Side-chain changes in a minibinder against MORN repeat-containing protein 2

The target is MORN repeat-containing protein 2 from Eumetazoa, or possibly one domain of it. The site lies in the C-terminal half of the chain, where β-strands and their connecting loops present aromatic, aliphatic and polar side chains.

Target sequence: MPAPPVLKGVYIFPNGDRYDGEYVMIDGNLQRNGYGTHTTPDGHRYEGQWIADRMLGKGCLTHPSGASYDGEFMDNKFHGRGKYSWPDGSYVMCNFNDNLLNGQGTYVDPRGQAWVGNFNKLQANNLRFVLNMKT

Starting minibinder, 67 residues: MRVEVELPKDSSVEIEFDVDEDGDVTNLYIPDSENIKRARALSIPSNVFFLVIETKDGEYDFEQILE

Here is the predicted structure of the unmutated complex.
């Protein structure tokens, strides 16, 4: 069964969203597939890899607030190595699993002070990471 | 929103924070505790919250909360 042809260009959705990148057409519907940038009128922006209309692979997601994630995605979720940044300049670099921090990482506060530790413990409703830091 | 946090010296404290309709943290309330120097509550998308707690002994606790 032959794969549909990969197309490239700009598409404006009825709600005002804009996609600029690689896609396929399946039964008259655009499916994002390959590298592309999706933006919304209210300021959300994703630039990166797409497979079957889902964020998958390396990408950068920016929220209207200015917070951003730069790293790996799986199935529209943060998954793999990534950096999550807040508008005040603080950030965390860590492995992510299903949007959650998981593994060894670094938190940097707004003043640039860094803390290194493990983000391996997570409970679904009330979780605590223990981070040994030298202050 | 209200969470119980276990600090490094086996003490626990209840931290409360407000979340707006977009899921962002708007306010953080920490009890007047002998063990907490300062704290921050930060949102990560999709109802994940990241708490950074500095104790007066210089230890740090990082909590992730899935709502």
């Amino acid at each position: 069964m032959p794969a549909p042809p990969v197309l490239k260009g700009v598409y404006i959705f009825p709600n005002g969203d804009r996609y600029d990148g690689e896609y396929v057409m399946i039964d008259g519907n655009l499916q994002r597939n390959g590298y592309g940038t999706h933006t919304t009128p209210d300021g959300h922006r994703y630039e990166g890899q797409w497979i079957a209309d889902r964020m998958l692979g390396k990408g950068c997601l920016t929220h209207p607030s200015g917070a951003s994630y730069d790293g790996e995605f799986m199935d529209n979720k943060f998954h793999g190595r990534g950096k999550y940044s807040w508008p005040d300049g603080s950030y965390v670099m860590c492995n992510f699993n299903d949007n959650l921090l998981n593994g060894q990482g670094t938190y940097v506060d707004p003043r640039g002070q860094a803390w290194v530790g493990n983000f391996n413990k997570l409970q679904a409703n009330n979780l605590r990471f223990v981070l040994n830091m030298k202050t | 929103m209200r969470v119980e946090v276990e600090l490094p010296k086996d003490s626990s404290v209840e931290i409360e924070f407000d979340v707006d309709e977009d899921g962002d943290v708007t306010n953080l309330y920490i009890p007047d505790s002998e063990n907490i120097k300062r704290a921050r509550a930060l949102s990560i998308p999709s109802n994940v919250f990241f708490l950074v707690i500095e104790t007066k002994d210089g230890e740090y606790d990082f909590e992730q909360i899935l709502e």

All structures here are computed, and every change in binding is a prediction that no experiment has checked.

The starting binder uses its fourth, fifth and sixth strands. Its L42, I44, P45 and F50 lie against an aromatic surface formed by target F78, Y84, W86, Y107 and F119, while its R40 forms a salt bridge with target D88. Each mutant is built on, and compared with, the best design so far, called the parent.

The first mutant, Q64K, is predicted to destabilize the complex and is discarded. In the parent, this sixth-strand glutamine sits against target L100, L101 and L122 and hydrogen bonds to the L101 backbone. A charged lysine may suit these leucines poorly, but the mutant yields no reliable structure in which to check.

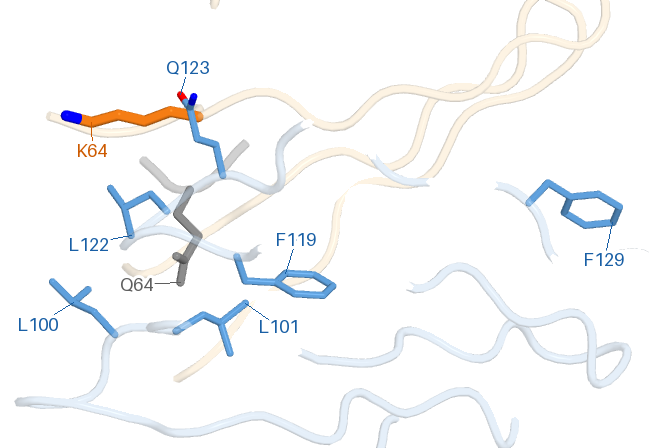
Q64K near target L100, L101 and L122, with the old side chain gray, the new one orange and target residues blue. Dashes in these pictures mark polar contacts in a single prediction; some don't hold up in repeat predictions, and the text doesn't count them.

L42H/Q64N is disfavored by the calculation. It makes a fourth-strand contact with target W86 more polar and shortens the amide side chain at binder position 64. The binding arrangement is again uncertain, and this mutant alone cannot separate the two changes.

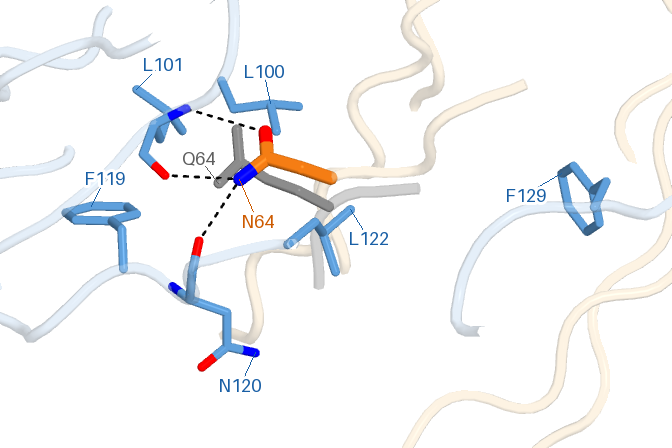
Q64N with target L100, L101, F119 and L122.

With L42H alone, predicted binding is essentially unchanged, and the starting design remains the parent. How the histidine meets target W86 cannot be modelled with confidence, but the comparison points to Q64N as the liability in the preceding pair.

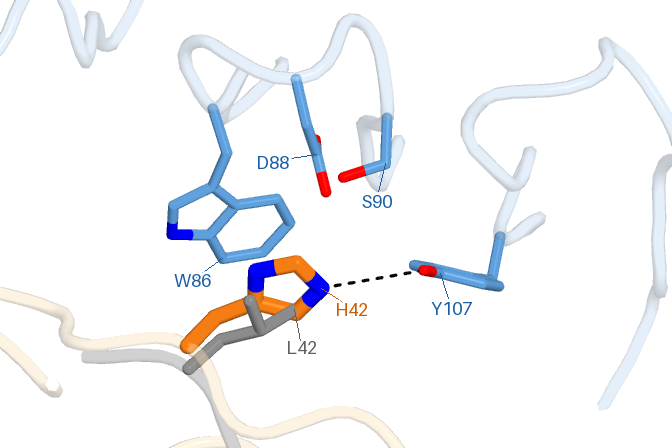
L42H with target W86, D88, S90 and Y107.

E63F is predicted to stabilize the complex and becomes the parent. The sixth-strand glutamate had no lasting contact, whereas the phenylalanine rests on target K121, plausibly using the hydrocarbon part of the lysine. The binder also shifts: its R38 and E54 reach target W115, and R38 hydrogen bonds to target Q113, while contacts with target F78 and L100 are lost. The benefit may therefore extend beyond the ring itself.

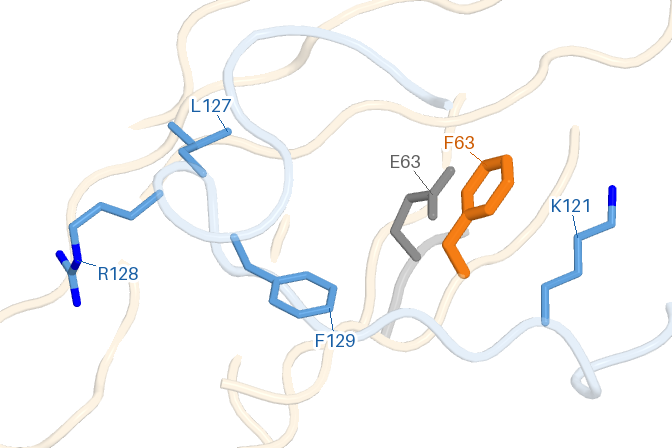
E63F with target K121, L127, R128 and F129.

E14Q/R40F leaves the modelled interaction about as strong as before and is not kept. Binder position 14, on the second strand, has no persistent contact in either form. On the fourth strand, R40 gives up its salt bridge to target D88 and hydrogen bonds to S90 and Y107, and the phenylalanine instead lies against target Y107, D109 and W115. Ring packing apparently compensates for the polar bonds.

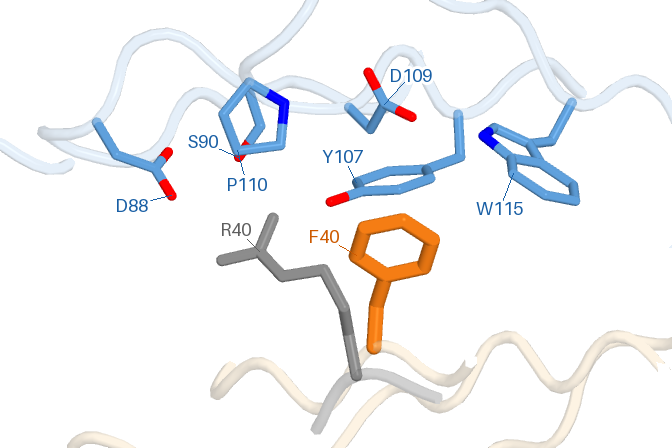
R40F with target D88, S90, Y107, D109 and W115.

R40H/L42H is favored by the calculation, and both changes are carried forward. Binder H40 packs against target Y107 and D109. Binder H42 retains the leucine's contacts with target W86 and Y107 and adds hydrogen bonds to S90 and Y107, the partners that R40 has released. An imidazole can both pack and hydrogen bond, which probably suits this boundary between rings and hydroxyls. L42H was neutral in the starting design, so its value may depend on H40 or on the shifted binder.

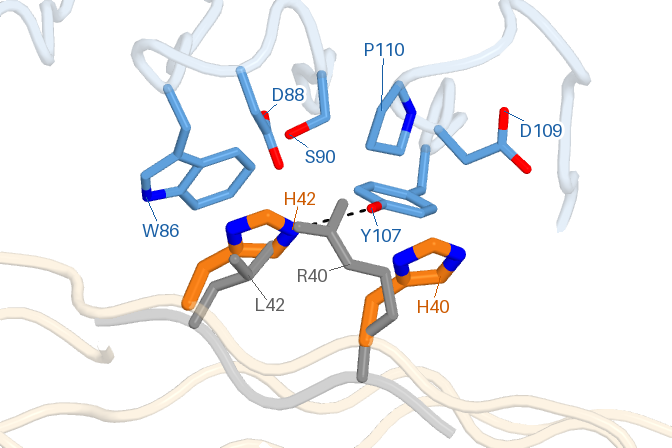
R40H/L42H with target W86, S90, Y107 and D109.

For F50I/Y60M, predicted binding is about the same, and the parent stands. On the fifth strand, isoleucine keeps target L101 but no longer reaches Y107 or F119. On the sixth, methionine keeps target W115 and adds Y107, but loses the tyrosine's hydrogen bond to the V116 backbone. Binder F62 also moves against target Y107, so neighbors may be making up for the missing ring.

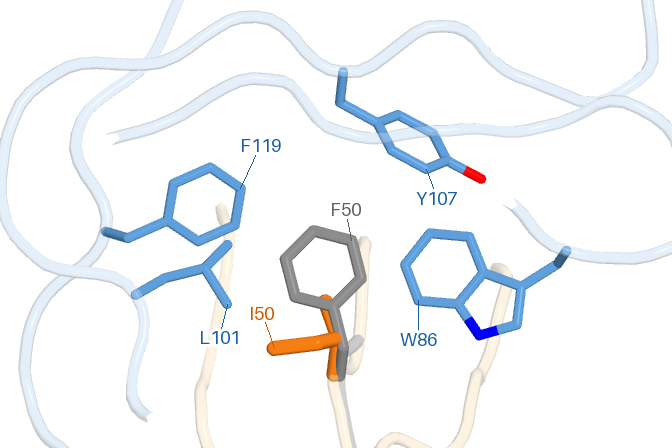
F50I with target W86, L101, Y107 and F119.

With I44L/L66I, the modelled interaction gets stronger, giving a new parent. Fourth-strand residue 44 stays on target W86 and exchanges L101 for Y84. Sixth-strand residue 66 keeps its contact with target L122 and its backbone pairing with Q123 and N125, and binder E67 gains a hydrogen bond to target N125. Both changes merely move a branch point, suggesting a better fit of shape, though neither can be credited separately.

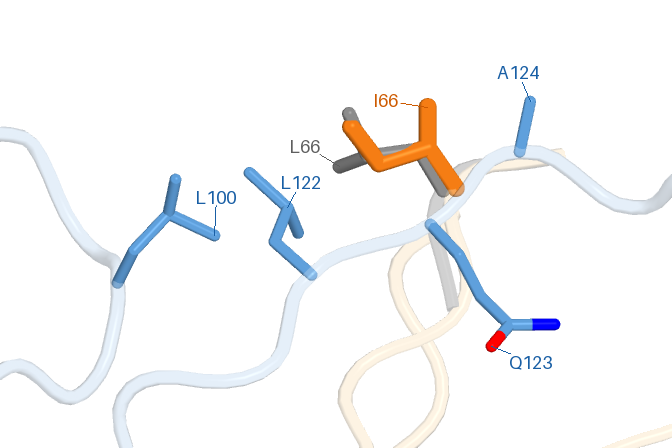
L66I with target L100, L122, Q123 and A124.

D24E/F50Y is predicted to destabilize the complex greatly and is dropped. The longer loop residue E24 hydrogen bonds to target S65, which the aspartate only grazed. Binder Y50 touches the same target residues as the phenylalanine: W86, L101, Y107 and F119. Meanwhile, binder Q64 loses a hydrogen bond that the parent makes to the target F119 backbone. Burying a hydroxyl among nonpolar groups is a plausible cost, but a contribution from D24E cannot be excluded.

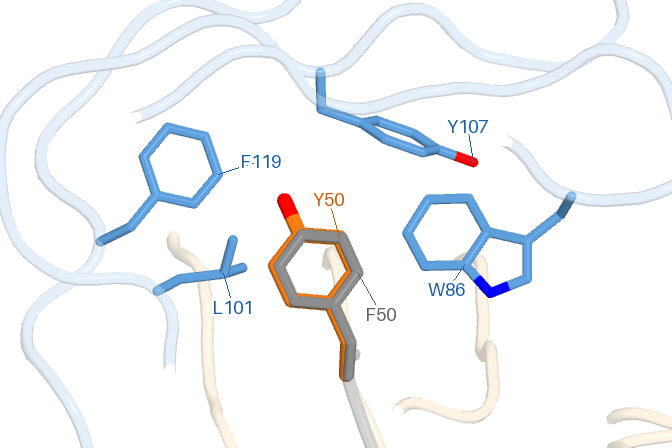
F50Y with target W86, L101, Y107 and F119.

E4R/F62L reduces predicted binding. On the first strand, the glutamate touched target L127 and hydrogen bonded to Q123; the arginine loses both and brings a positive charge near target R128. On the sixth strand, leucine keeps target W115, G117 and F119, loses V116 and adds backbone bonding with N120. Repulsion, the smaller side chain, or both may be responsible, and neither change is retained.

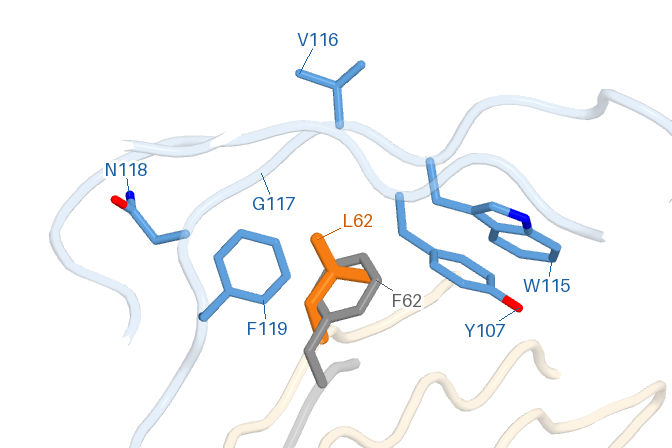
F62L with target W115, V116, G117 and F119.

The calculation disfavors I65T/I66F. Near the end of the sixth strand, the threonine keeps target Q123 but loses N125, while the phenylalanine spreads from target L122 onto Q123 and A124. Backbone pairing survives there, yet binder R2, Q64 and E67 each lose a hydrogen bond to the target. The bulkier ring or the more polar threonine may unsettle this edge, and the parent is kept.

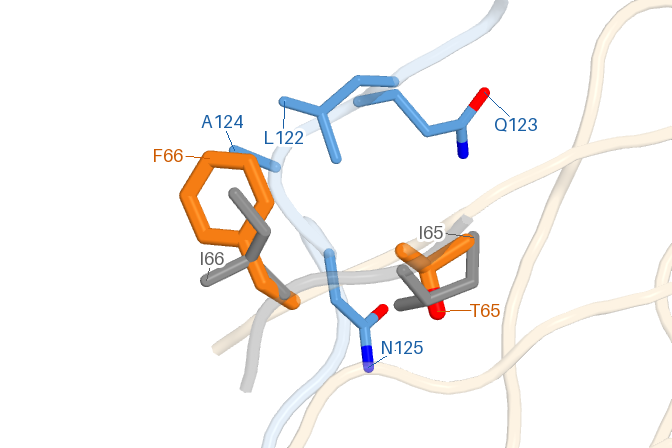
I65T/I66F with target L122, Q123, A124 and N125.

R38E/I65V improves predicted binding and becomes the parent. Fourth-strand residue 38 loses its hydrogen bond to target Q113 but stays on W115 and forms a salt bridge with R111, a residue whose charge opposed the arginine in the starting design. This pairing may outweigh the new proximity to negatively charged target D109. Binder V65 preserves the isoleucine's contacts with target Q123 and N125. Charge reversal is the more visible explanation, but it is not tested alone.

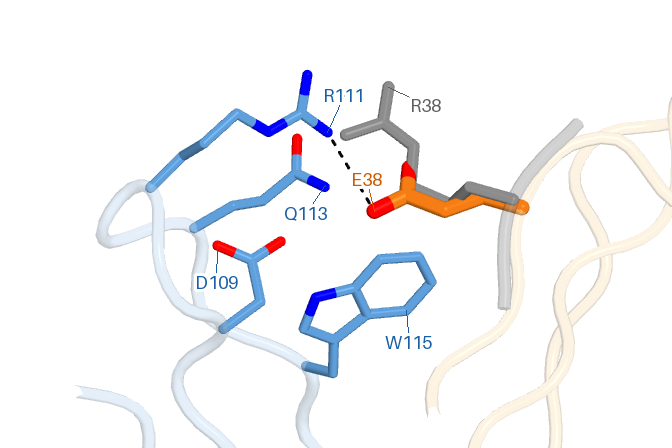
R38E with target D109, R111, Q113 and W115.

With Q64N alone, the modelled interaction gets much weaker, and the change is rejected. The parent's glutamine hydrogen bonds to the backbones of target L101 and F119. Asparagine, one methylene shorter, keeps the L101 bond but takes K121 in place of F119, and neighboring binder V65 loses its packing on target Q123 and N125. The glutamine's reach seems necessary to bridge its partners without disturbing the strand.

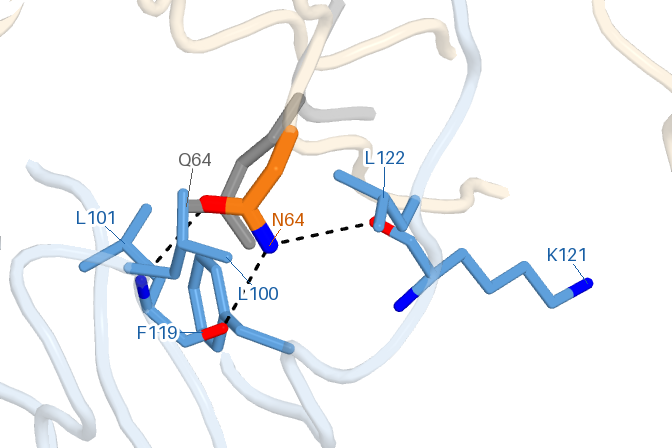
Q64N with target L100, L101, F119, K121 and L122.

P45A is predicted to destabilize the complex and is not adopted. The fourth-strand proline rests on target F78 and Y84, whereas alanine leaves both and touches N99. Binder L44 gains a hydrogen bond to target Y84, but this apparently cannot replace the proline's rigidity and its packing on the two rings.

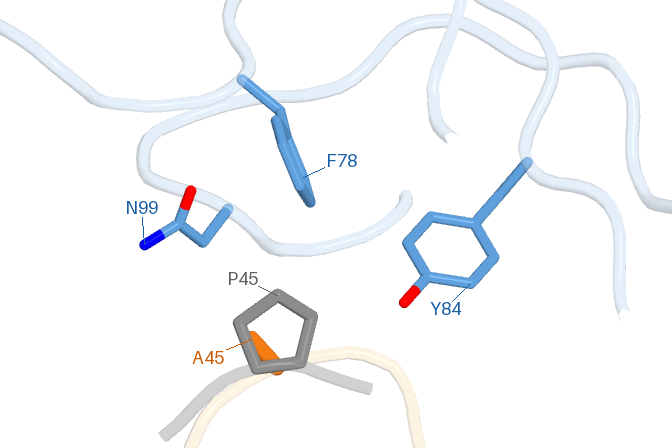
P45A with target F78, Y84 and N99.

E54K/Q64N is strongly disfavored by the calculation. Fifth-strand residue 54 lies against target W115 with either charge. Binder N64 again trades target F119 for K121, and binder V65 again loses its packing. Q64N alone could account for the outcome, so little is learned about the lysine, and the parent stays.

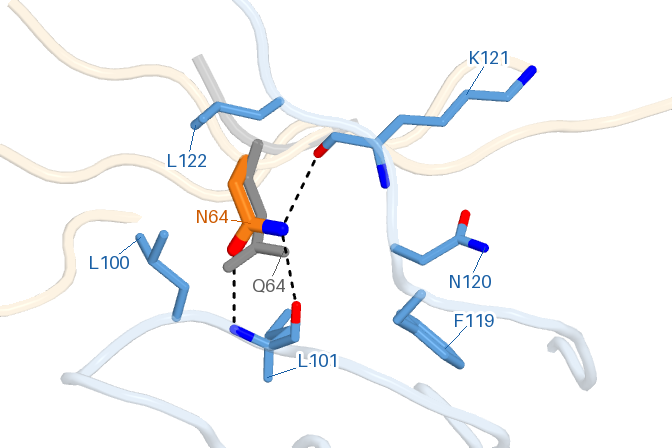
Q64N, in the E54K/Q64N mutant, with target L101, F119 and K121.

For Y60P/Q64N, predicted binding is greatly reduced. Proline still touches target W115 but loses the hydrogen bond to the V116 backbone, and it generally fits poorly within a strand. Binder N64 once more misses target F119. Because Q64N is so costly by itself, the proline's share is uncertain. Neither change is kept.

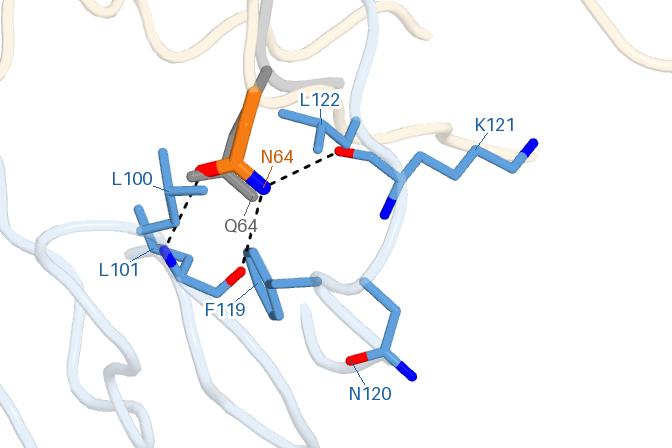
Q64N, in the Y60P/Q64N mutant, with target L101, F119 and K121.

The best design is thus R38E/R40H/L42H/I44L/E63F/I65V/L66I. Its predicted binding is far better than that of the starting design, and its interface is modelled with confidence.

Final sequence: MRVEVELPKDSSVEIEFDVDEDGDVTNLYIPDSENIKEAHAHSLPSNVFFLVIETKDGEYDFFQVIE

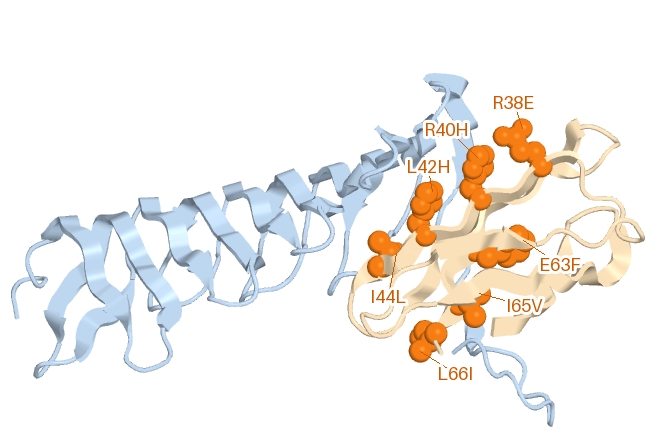
The final complex, with the target pale blue, the binder pale orange and the changed side chains as orange spheres.

Against this target, the predictions favor nonpolar packing on the aromatic surface, from binder L44, P45 and F50, with Y60 and F62 on target W115. At the polar margin they favor histidines at binder positions 40 and 42, together with an acid at 38 facing target R111. Along the sixth strand they favor phenylalanine at 63 on target K121, branched aliphatic residues at 65 and 66, and backbone pairing with target K121, Q123 and N125. Above all, they favor glutamine at binder position 64, reaching the backbones of target L101 and F119.

The clearest changes to avoid are asparagine or lysine at binder position 64 and alanine at 45. Evidence from paired changes also cautions against tyrosine at 50, leucine at 62, threonine at 65, phenylalanine at 66 and a positive charge at 4, near target R128.